# Varying a nanobody against the endoribonuclease YoeB

The surface of YoeB that this nanobody covers centres on a helix where acidic side chains sit beside hydrophobic ones. A second helical stretch, a strand and the N-terminal loop complete the patch. This YoeB is an endoribonuclease from Lactobacillales.

Target sequence: MSDEWVVRVHKEVKKKHIPLLEKVNLLTDYDEVIEILKRNPFTRVRNFEKLNPKHKEIFSMRINSKHRVVYTVDKKSKIVKVWAAWSHYENNVPR

Starting nanobody sequence: EVQLVESGGGLVKPGGSLRLSCAASGRSISFLSMAWFRQAPGKEREFVSAISISGRIYYADSVKGRFTISRDNAKNSLYLQMNSLRAEDTAVYYCAAAAGVTRVDDPDEYDYWGQGTLVTVSS

Predicted starting complex, target first:
Amino acid sequence: MSDEWVVRVHKEVKKKHIPLLEKVNLLTDYDEVIEILKRNPFTRVRNFEKLNPKHKEIFSMRINSKHRVVYTVDKKSKIVKVWAAWSHYENNVPR
Amino acid sequence: EVQLVESGGGLVKPGGSLRLSCAASGRSISFLSMAWFRQAPGKEREFVSAISISGRIYYADSVKGRFTISRDNAKNSLYLQMNSLRAEDTAVYYCAAAAGVTRVDDPDEYDYWGQGTLVTVSS
């Protein structure tokens, strides 16, 4: 735990996206992404992408072919913030 | 709604063993992150162990190598096997659960809590 990243989740993800993922049986896949982010948010798995604008350090990893976790990384503090995990995720994401 | 009921607490001598159970109802534990916390008299609630939805297991440093968390999805139950018990393990042990837990050691992340079961380690 001492070398891991801190993962924080936007309130909209907890309140809206997680219940939706549960209804479609994707919570296990979501949780696998969260656990990967804790270990290394730059792991090249689940269609890892760096999103535009590149300087904002915005990334994604797929939950499945339809949904993805969108997150930002602060390397100095080793904090990952998850902004979205469901369709229409761009409303929360800083851009 | 989820209801959690702990059992298996009791009095045990130092060096002894005890197995705690937490029976869940209302929802399948397959879709819940689950944890054990404990609270000794006059102290703050303390993280003991957790298992995430995807199966990653966590332990507090004070219990690593002595305690083993497990779950049985068919019985909808969480377990804590406690070995090599010490006086400082004396506490009320609580089962906790929620969907979407990211910080497993933060009690505020958990929505559902059991009533607790008392473990006393004494000569």
């Amino acid at each position: 735990m001492s070398d891991e990243w801190v993962v924080r989740v936007h309130k909209e993800v907890k309140k809206k996206h997680i219940p939706l993922l549960e209804k479609v049986n994707l919570l296990t896949d979501y949780d696998e992404v969260i656990e990967i982010l804790k270990r290394n948010p730059f792991t090249r798995v689940r269609n890892f992408e760096k999103l535009n604008p590149k300087h904002k350090e915005i990334f994604s990893m797929r939950i499945n072919s339809k949904h993805r976790v969108v997150y930002t990384v602060d390397k100095k503090s080793k904090i990952v913030k998850v902004w979205a995990a469901w369709s229409h995720y761009e409303n929360n994401v800083p851009r | 709604e989820v209801q959690l009921v702990e059992s298996g607490g009791g009095l045990v001598k130092p060096g002894g063993s005890l197995r705690l159970s937490c029976a869940a109802s209302g929802r399948s534990i397959s879709f819940l992150s689950m944890a054990w916390f404990r609270q000794a008299p006059g102290k703050e609630r303390e993280f003991v162990s957790a298992i995430s939805i995807s199966g990653r297991i966590y332990y507090a440093d004070s219990v690593k190598g002595r305690f083993t968390i497990s779950r049985d999805n068919a019985k909808n139950s969480l377990y804590l096997q406690m070995n090599s018990l010490r006086a400082e393990d004396t506490a009320v042990y609580y089962c906790a659960a929620a969907a979407g837990v990211t910080r497993v050691d933060d009690p505020d992340e958990y929505d559902y809590w059991g009533q607790g079961t008392l473990v006393t380690v004494s000569s």

All structures and binding outcomes here are computed predictions, and none has been measured. Residues are numbered sequentially along each chain, without an antibody numbering scheme.

In the starting model, the nanobody's CDR2 loop lies along the central helix. Its Ser52 and Ser54 hydrogen bond to target Asp31, while its Ile53 rests against target Leu27, Thr28 and Asp31. Binder Arg56 forms salt bridges with target Glu4 and Glu35, and binder Tyr58 hydrogen bonds to target Glu35 and Lys38. From CDR1, Arg27 pairs with target Glu22, and from CDR3, Thr102 reaches target Val9, Ile34 and Lys38.

Each variant is made from the best design so far, the incumbent, and compared with it.

## 1. T102Y

The predicted verdict on T102Y is strongly detrimental. In the incumbent, CDR3's Thr102 nestles against target Val9 and Ile34 and makes a backbone hydrogen bond to target Lys38. With tyrosine, the nanobody has no dependable placement on YoeB. The much larger ring may be hard to accommodate in this version of the binder, and the starting design remains the incumbent.

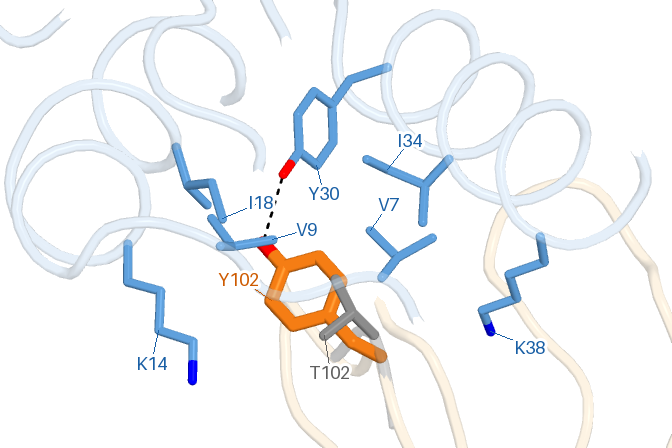
T102Y is shown near target Val9, Tyr30, Ile34 and Lys38, with the old side chain in gray, the new one in orange and target residues in blue. Dashes in these pictures mark polar contacts in a single prediction; a bond that most other predictions lack is treated as absent in the text.

## 2. I53L and R103L

All told, the variant with I53L and R103L is predicted to bind more weakly. In CDR2, Leu53 meets the same target residues as the isoleucine: Leu27, Thr28 and Asp31. In CDR3, replacing Arg103 removes a positive charge near target Arg8, leaving a leucine that only grazes target Val6, Val7 and Arg8. Relieving that repulsion would ordinarily help, so the contacts do not explain the decline. Neither change can be blamed alone, and neither is kept.

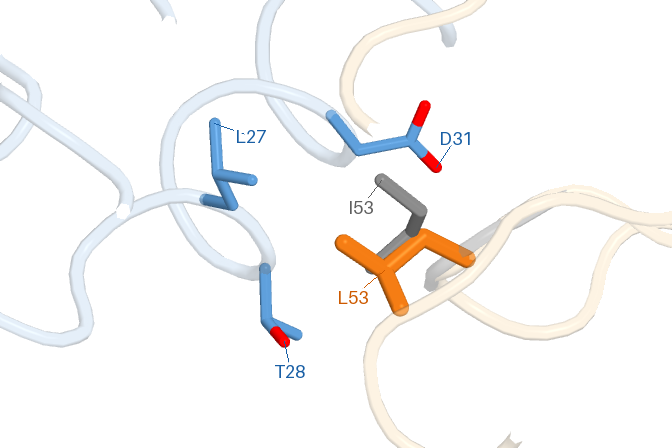
I53L is shown beside target Leu27, Thr28 and Asp31.

## 3. S52R

The binder receives S52R, and the predicted outcome is a steep decline in binding. Ser52 in CDR2 hydrogen bonds to target Asp31, whereas the arginine variant yields no trustworthy complex. A positive charge might seem suited to this acidic helix, but arginine is probably too long for a place where a small hydroxyl already reaches its partner.

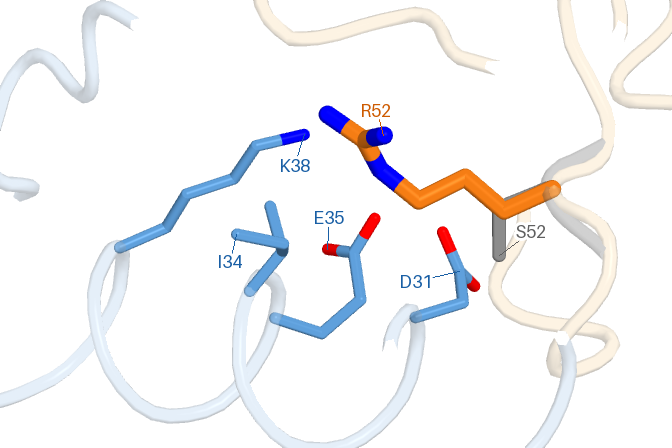
S52R is overlaid on the incumbent's pose, with target Asp31, Ile34, Glu35 and Lys38.

## 4. S54T and E109R

With S54T and E109R, the complex is predicted to form far less readily. CDR2's Ser54 makes both backbone and side-chain hydrogen bonds to target Asp31 and lies against target Glu32, while CDR3's Glu109 only brushes target Lys14. The variant cannot be placed with confidence. Threonine's extra methyl could crowd the helix, or the arginine could repel the target lysine, but the paired changes leave the cause open.

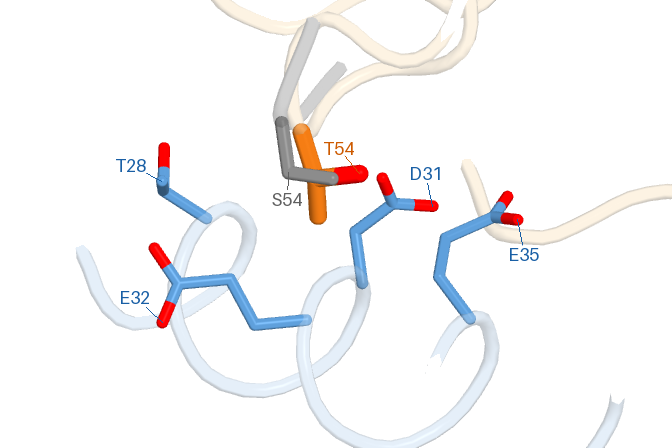
S54T is overlaid on the incumbent's pose, with target Thr28, Asp31, Glu32 and Glu35.

## 5. E109Y

For E109Y, the direction of predicted binding is sharply downward. Binder Glu109 makes only glancing contact with target Lys14, yet replacing it leaves no reliable binding arrangement. So faint a contact does not explain so large a loss. The glutamate may offer longer-range attraction or help CDR3 hold its shape.

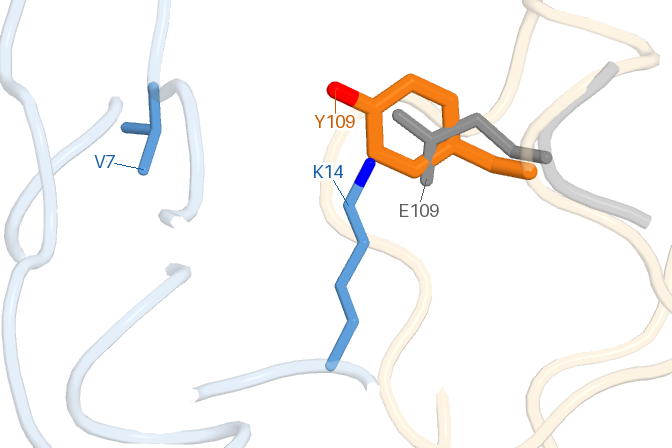
E109Y is shown with target Val7 and Lys14.

## 6. T102K

The T102K variant is computed to be severely detrimental. Binder Thr102 sits against two hydrophobic target residues, Val9 and Ile34, and the lysine version finds no convincing fit. A plausible reason is that it brings a charge into greasy surroundings, close to the like charge of target Lys38.

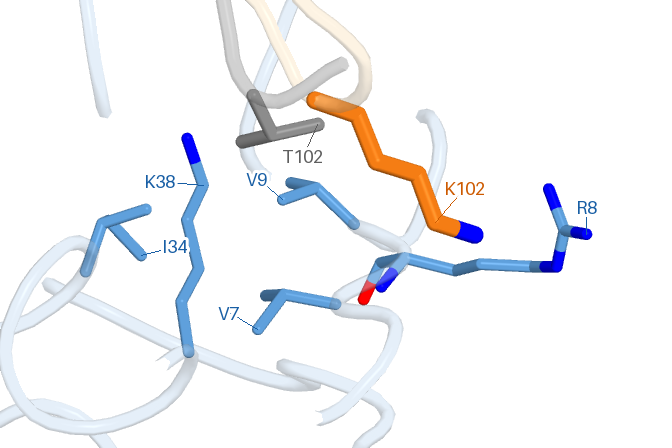
T102K is overlaid on the incumbent's pose, with target Val7, Arg8, Val9, Ile34 and Lys38.

## 7. I53Y

Overall, the I53Y variant is expected to bind much more weakly. Binder Ile53 covers target Leu27, Thr28 and Asp31, and with tyrosine in its place the modelled complex becomes uncertain. CDR2 runs close to the helix here, so a long, rigid ring may not fit where a compact aliphatic group does. The starting design is still the incumbent.

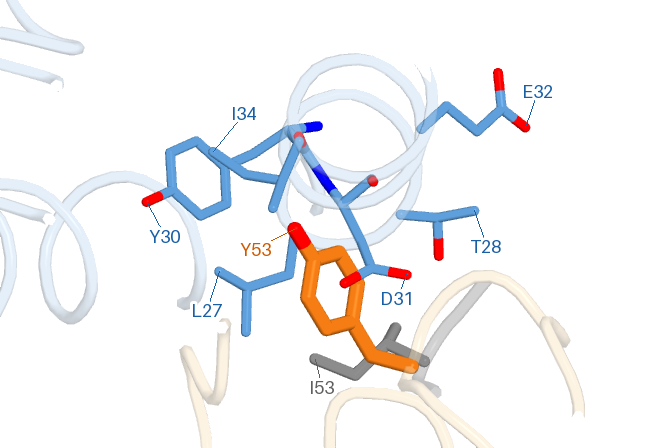
I53Y is overlaid on the incumbent's pose, with target residues including Leu27, Thr28, Tyr30 and Asp31.

## 8. G100I

The change G100I brings an improvement in predicted binding. Gly100 in CDR3 has no side chain and scarcely reaches target Ile18. Isoleucine settles against that residue and against target Tyr30 and Asp31, probably covering hydrophobic surface that glycine leaves open. Binder Ile53 loses its contact with target Leu27, but the trade appears worthwhile. G100I is carried forward in the new incumbent.

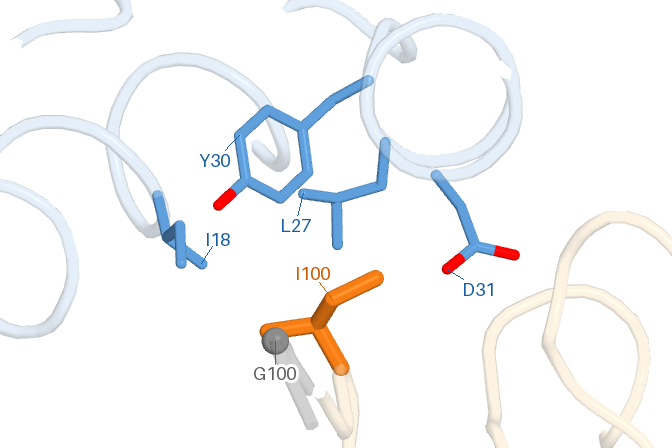
G100I is shown among target Ile18, Leu27, Tyr30 and Asp31.

## 9. Y58R

After Y58R, the modelled complex forms much less readily. CDR2's Tyr58 leans on target Glu35 and hydrogen bonds to both it and target Lys38. The arginine variant has no well-defined position on the target. Tyrosine's hydroxyl can both donate and accept hydrogen bonds, which likely suits this mixed pair, whereas arginine would attract the glutamate but repel the lysine.

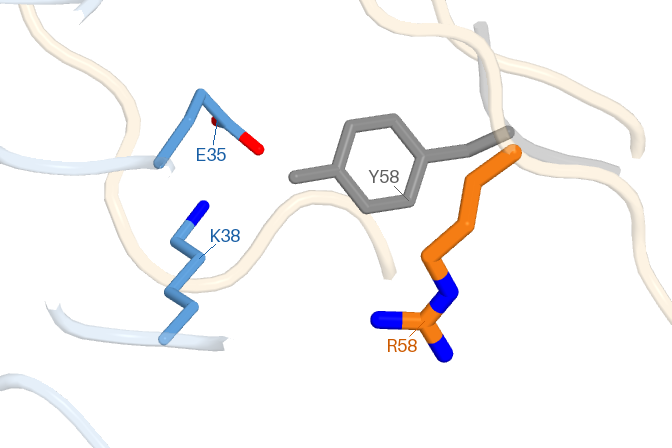
Y58R is shown with target Glu35 and Lys38.

## 10. S52R and R103D

Taken together, S52R and R103D send predicted binding steeply downward. The first removes the binder hydroxyl that bonds to target Asp31, and the second puts a negative charge where binder Arg103 lies near target Arg8. No credible complex emerges. Since S52R is already damaging alone in variant 3, it may be enough to explain this result, and the effect of R103D remains unknown.

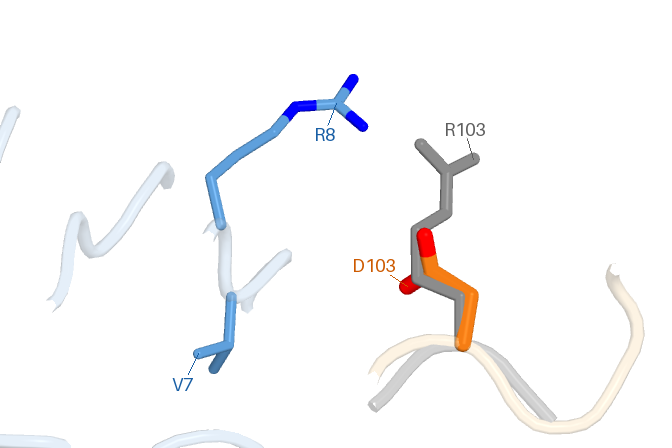
R103D is overlaid on the incumbent's pose, with target Val7 and Arg8.

## 11. S54G

The computed verdict on S54G is heavily detrimental. Glycine removes the hydroxyl behind one of binder Ser54's hydrogen bonds to target Asp31, and the nanobody no longer docks convincingly. Crowding cannot account for this loss. More likely, CDR2 misses that bond, and the added flexibility may loosen the backbone bond too.

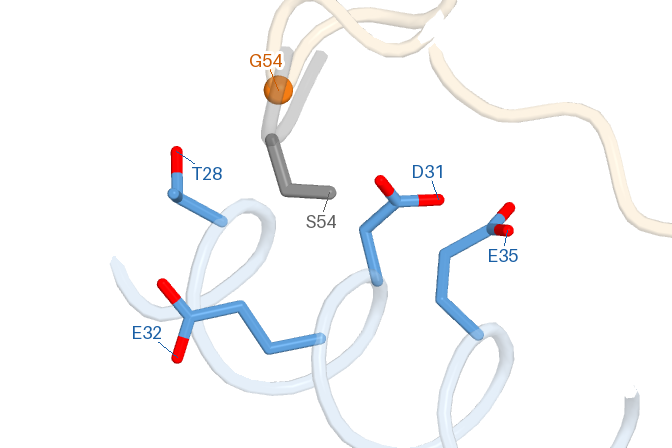
S54G is shown beside target Thr28, Asp31, Glu32 and Glu35.

## 12. T102I

On balance, the T102I variant is predicted to bind far more weakly. In this incumbent, binder Thr102 touches target Val7 and Val9 and retains its backbone hydrogen bond to target Lys38. Isoleucine looks like a natural partner for two valines, yet it gives no reliable pose. Losing the hydroxyl may matter, although the contacts show no target partner for that group and do not settle the question.

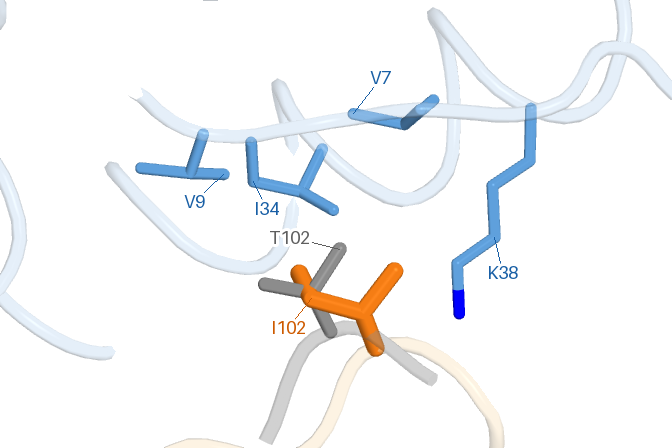
T102I is shown with target Val7, Val9, Ile34 and Lys38.

## 13. S54R

Introducing S54R produces a large decline in modelled binding. Binder Ser54 fits closely against target Asp31 and Glu32, and despite those negative charges, arginine leaves the nanobody without a clear placement. Alongside the glycine result, this suggests that the position needs both small size and a hydroxyl. The incumbent still carries only G100I.

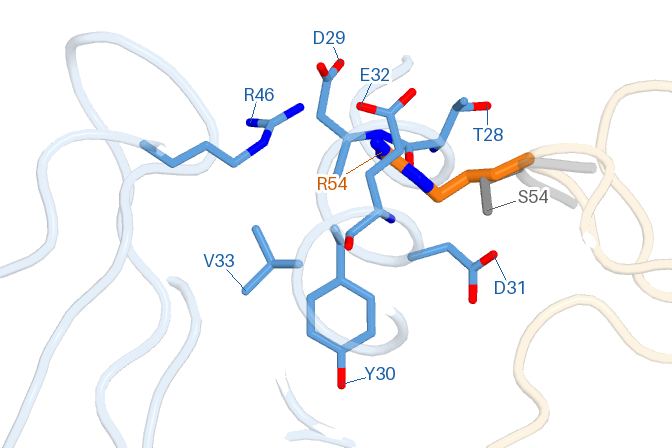
S54R is overlaid on the incumbent's pose, with target residues including Thr28, Asp29, Asp31 and Glu32.

## 14. F31S and T102Y

With F31S and T102Y, the complex is predicted to form more readily. Binder position 31, in CDR1, makes no consistent target contact as either phenylalanine or serine. In CDR3, Tyr102 gives up threonine's contact with target Val7 but keeps target Val9 and the backbone bond to target Lys38. It also lies against target Tyr30 and Ile34 and hydrogen bonds to that tyrosine, a good chemical match for a ring tipped with a hydroxyl.

Elsewhere, binder Ile53 gains contact with target Thr28, binder Ile100 reaches target Leu27, and binder Arg103 no longer sits close to target Arg8.

The same T102Y fares very badly in variant 1, so its effect seems to depend on the surrounding sequence. G100I, F31S or both may let the loops accommodate the ring, but no variant separates these possibilities. Both new changes join G100I in the incumbent.

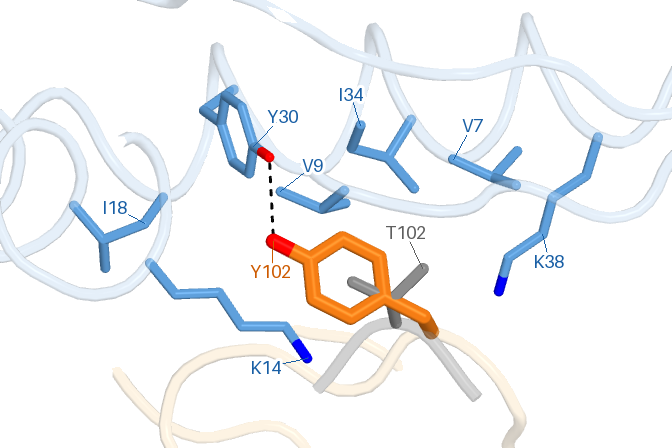
T102Y is shown among target residues including Val9, Tyr30, Ile34 and Lys38.

## 15. S52R

For S52R on this incumbent, predicted binding points sharply downward. Binder Ser52 still hydrogen bonds to target Asp31, and arginine again leaves the complex unresolved. The same result in three sequence settings suggests a local lack of room that changes in the other loops do not relieve.

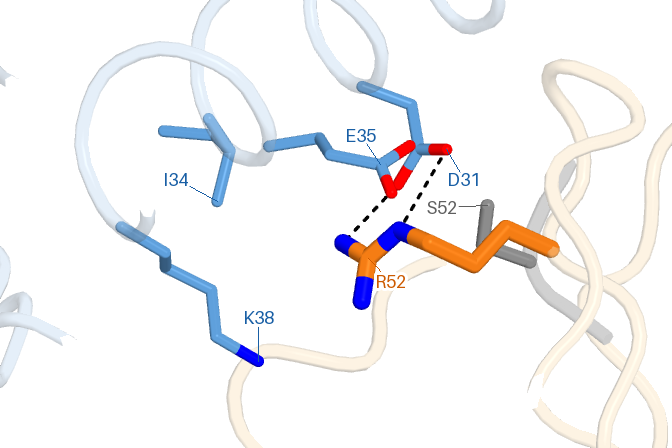
S52R is shown with target Asp31, Ile34, Glu35 and Lys38.

## 16. I100L

The predicted verdict on I100L is essentially inconsequential. Both binder side chains contact target Ile18 and Tyr30, with leucine exchanging target Leu27 for Asp31. This patch appears to accept either branching pattern in an aliphatic residue of this size. The incumbent keeps Ile100.

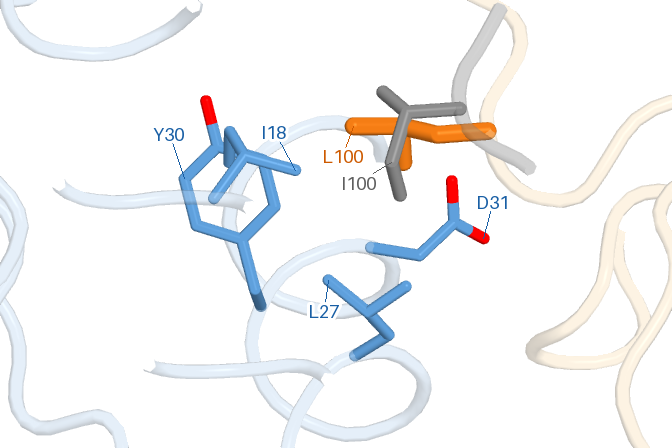
I100L is shown among target Ile18, Leu27, Tyr30 and Asp31.

## 17. I53L

All told, the I53L variant is predicted to bind more strongly. Binder Leu53 keeps the contacts with target Leu27, Thr28 and Asp31 and adds a backbone hydrogen bond to that aspartate. Next door, binder Ser52 gains contact with target Glu35. Moving the side-chain branch away from the backbone may let CDR2 sit more snugly on the helix. The decline in variant 2 could therefore reflect R103L or the earlier sequence setting. I53L is kept.

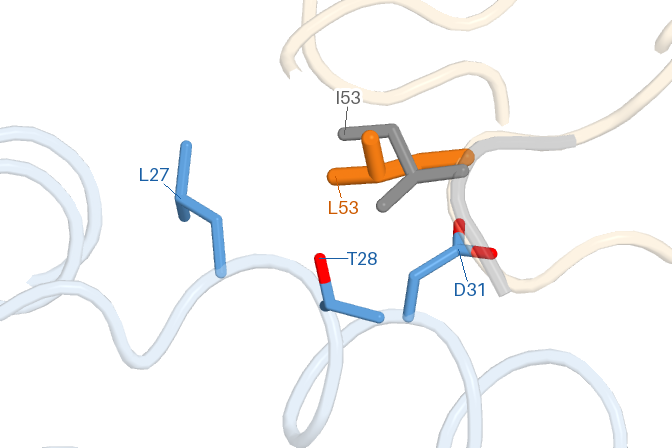
I53L is shown against target Leu27, Thr28 and Asp31.

## The resulting design

The best design is variant 17, which carries F31S, I53L, G100I and T102Y. Its predicted binding is far better than that of the starting nanobody, and its interface is modelled with confidence.

Final nanobody sequence: EVQLVESGGGLVKPGGSLRLSCAASGRSISSLSMAWFRQAPGKEREFVSAISLSGRIYYADSVKGRFTISRDNAKNSLYLQMNSLRAEDTAVYYCAAAAIVYRVDDPDEYDYWGQGTLVTVSS

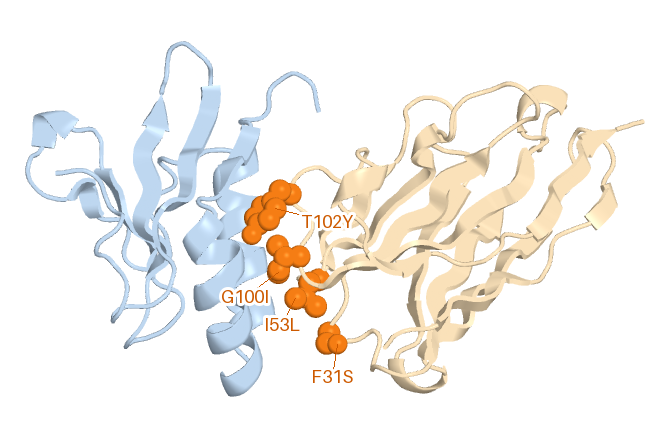
The whole final complex is shown with YoeB in pale blue, the nanobody in pale orange and the side chains that differ from the start as orange spheres.

## What YoeB wants from a binder

The predictions favor a CDR2 that fits closely around target Asp31, with serines at binder positions 52 and 54 and an aliphatic residue between them, preferably leucine in the final setting. They also favor binder Tyr58 bridging target Glu35 and Lys38. Binder Arg27 and Arg56 supply salt bridges, though no variant tests them.

In CDR3, the predictions favor isoleucine or leucine at position 100, against the patch around target Tyr30. Tyrosine at binder position 102 adds packing and a hydrogen bond, but is favored only in the company of Ile100 and Ser31 among these designs. Binder Glu109 is best retained despite its slight contact.

The changes to avoid in the binder are arginine at 52, 54 or 58, glycine at 54, tyrosine at 53 or 109 and, in the settings tried, lysine or isoleucine at 102. Acidic as the central helix is, the predictions favor short hydrogen-bonding groups and well-fitted hydrophobic side chains over added positive charge.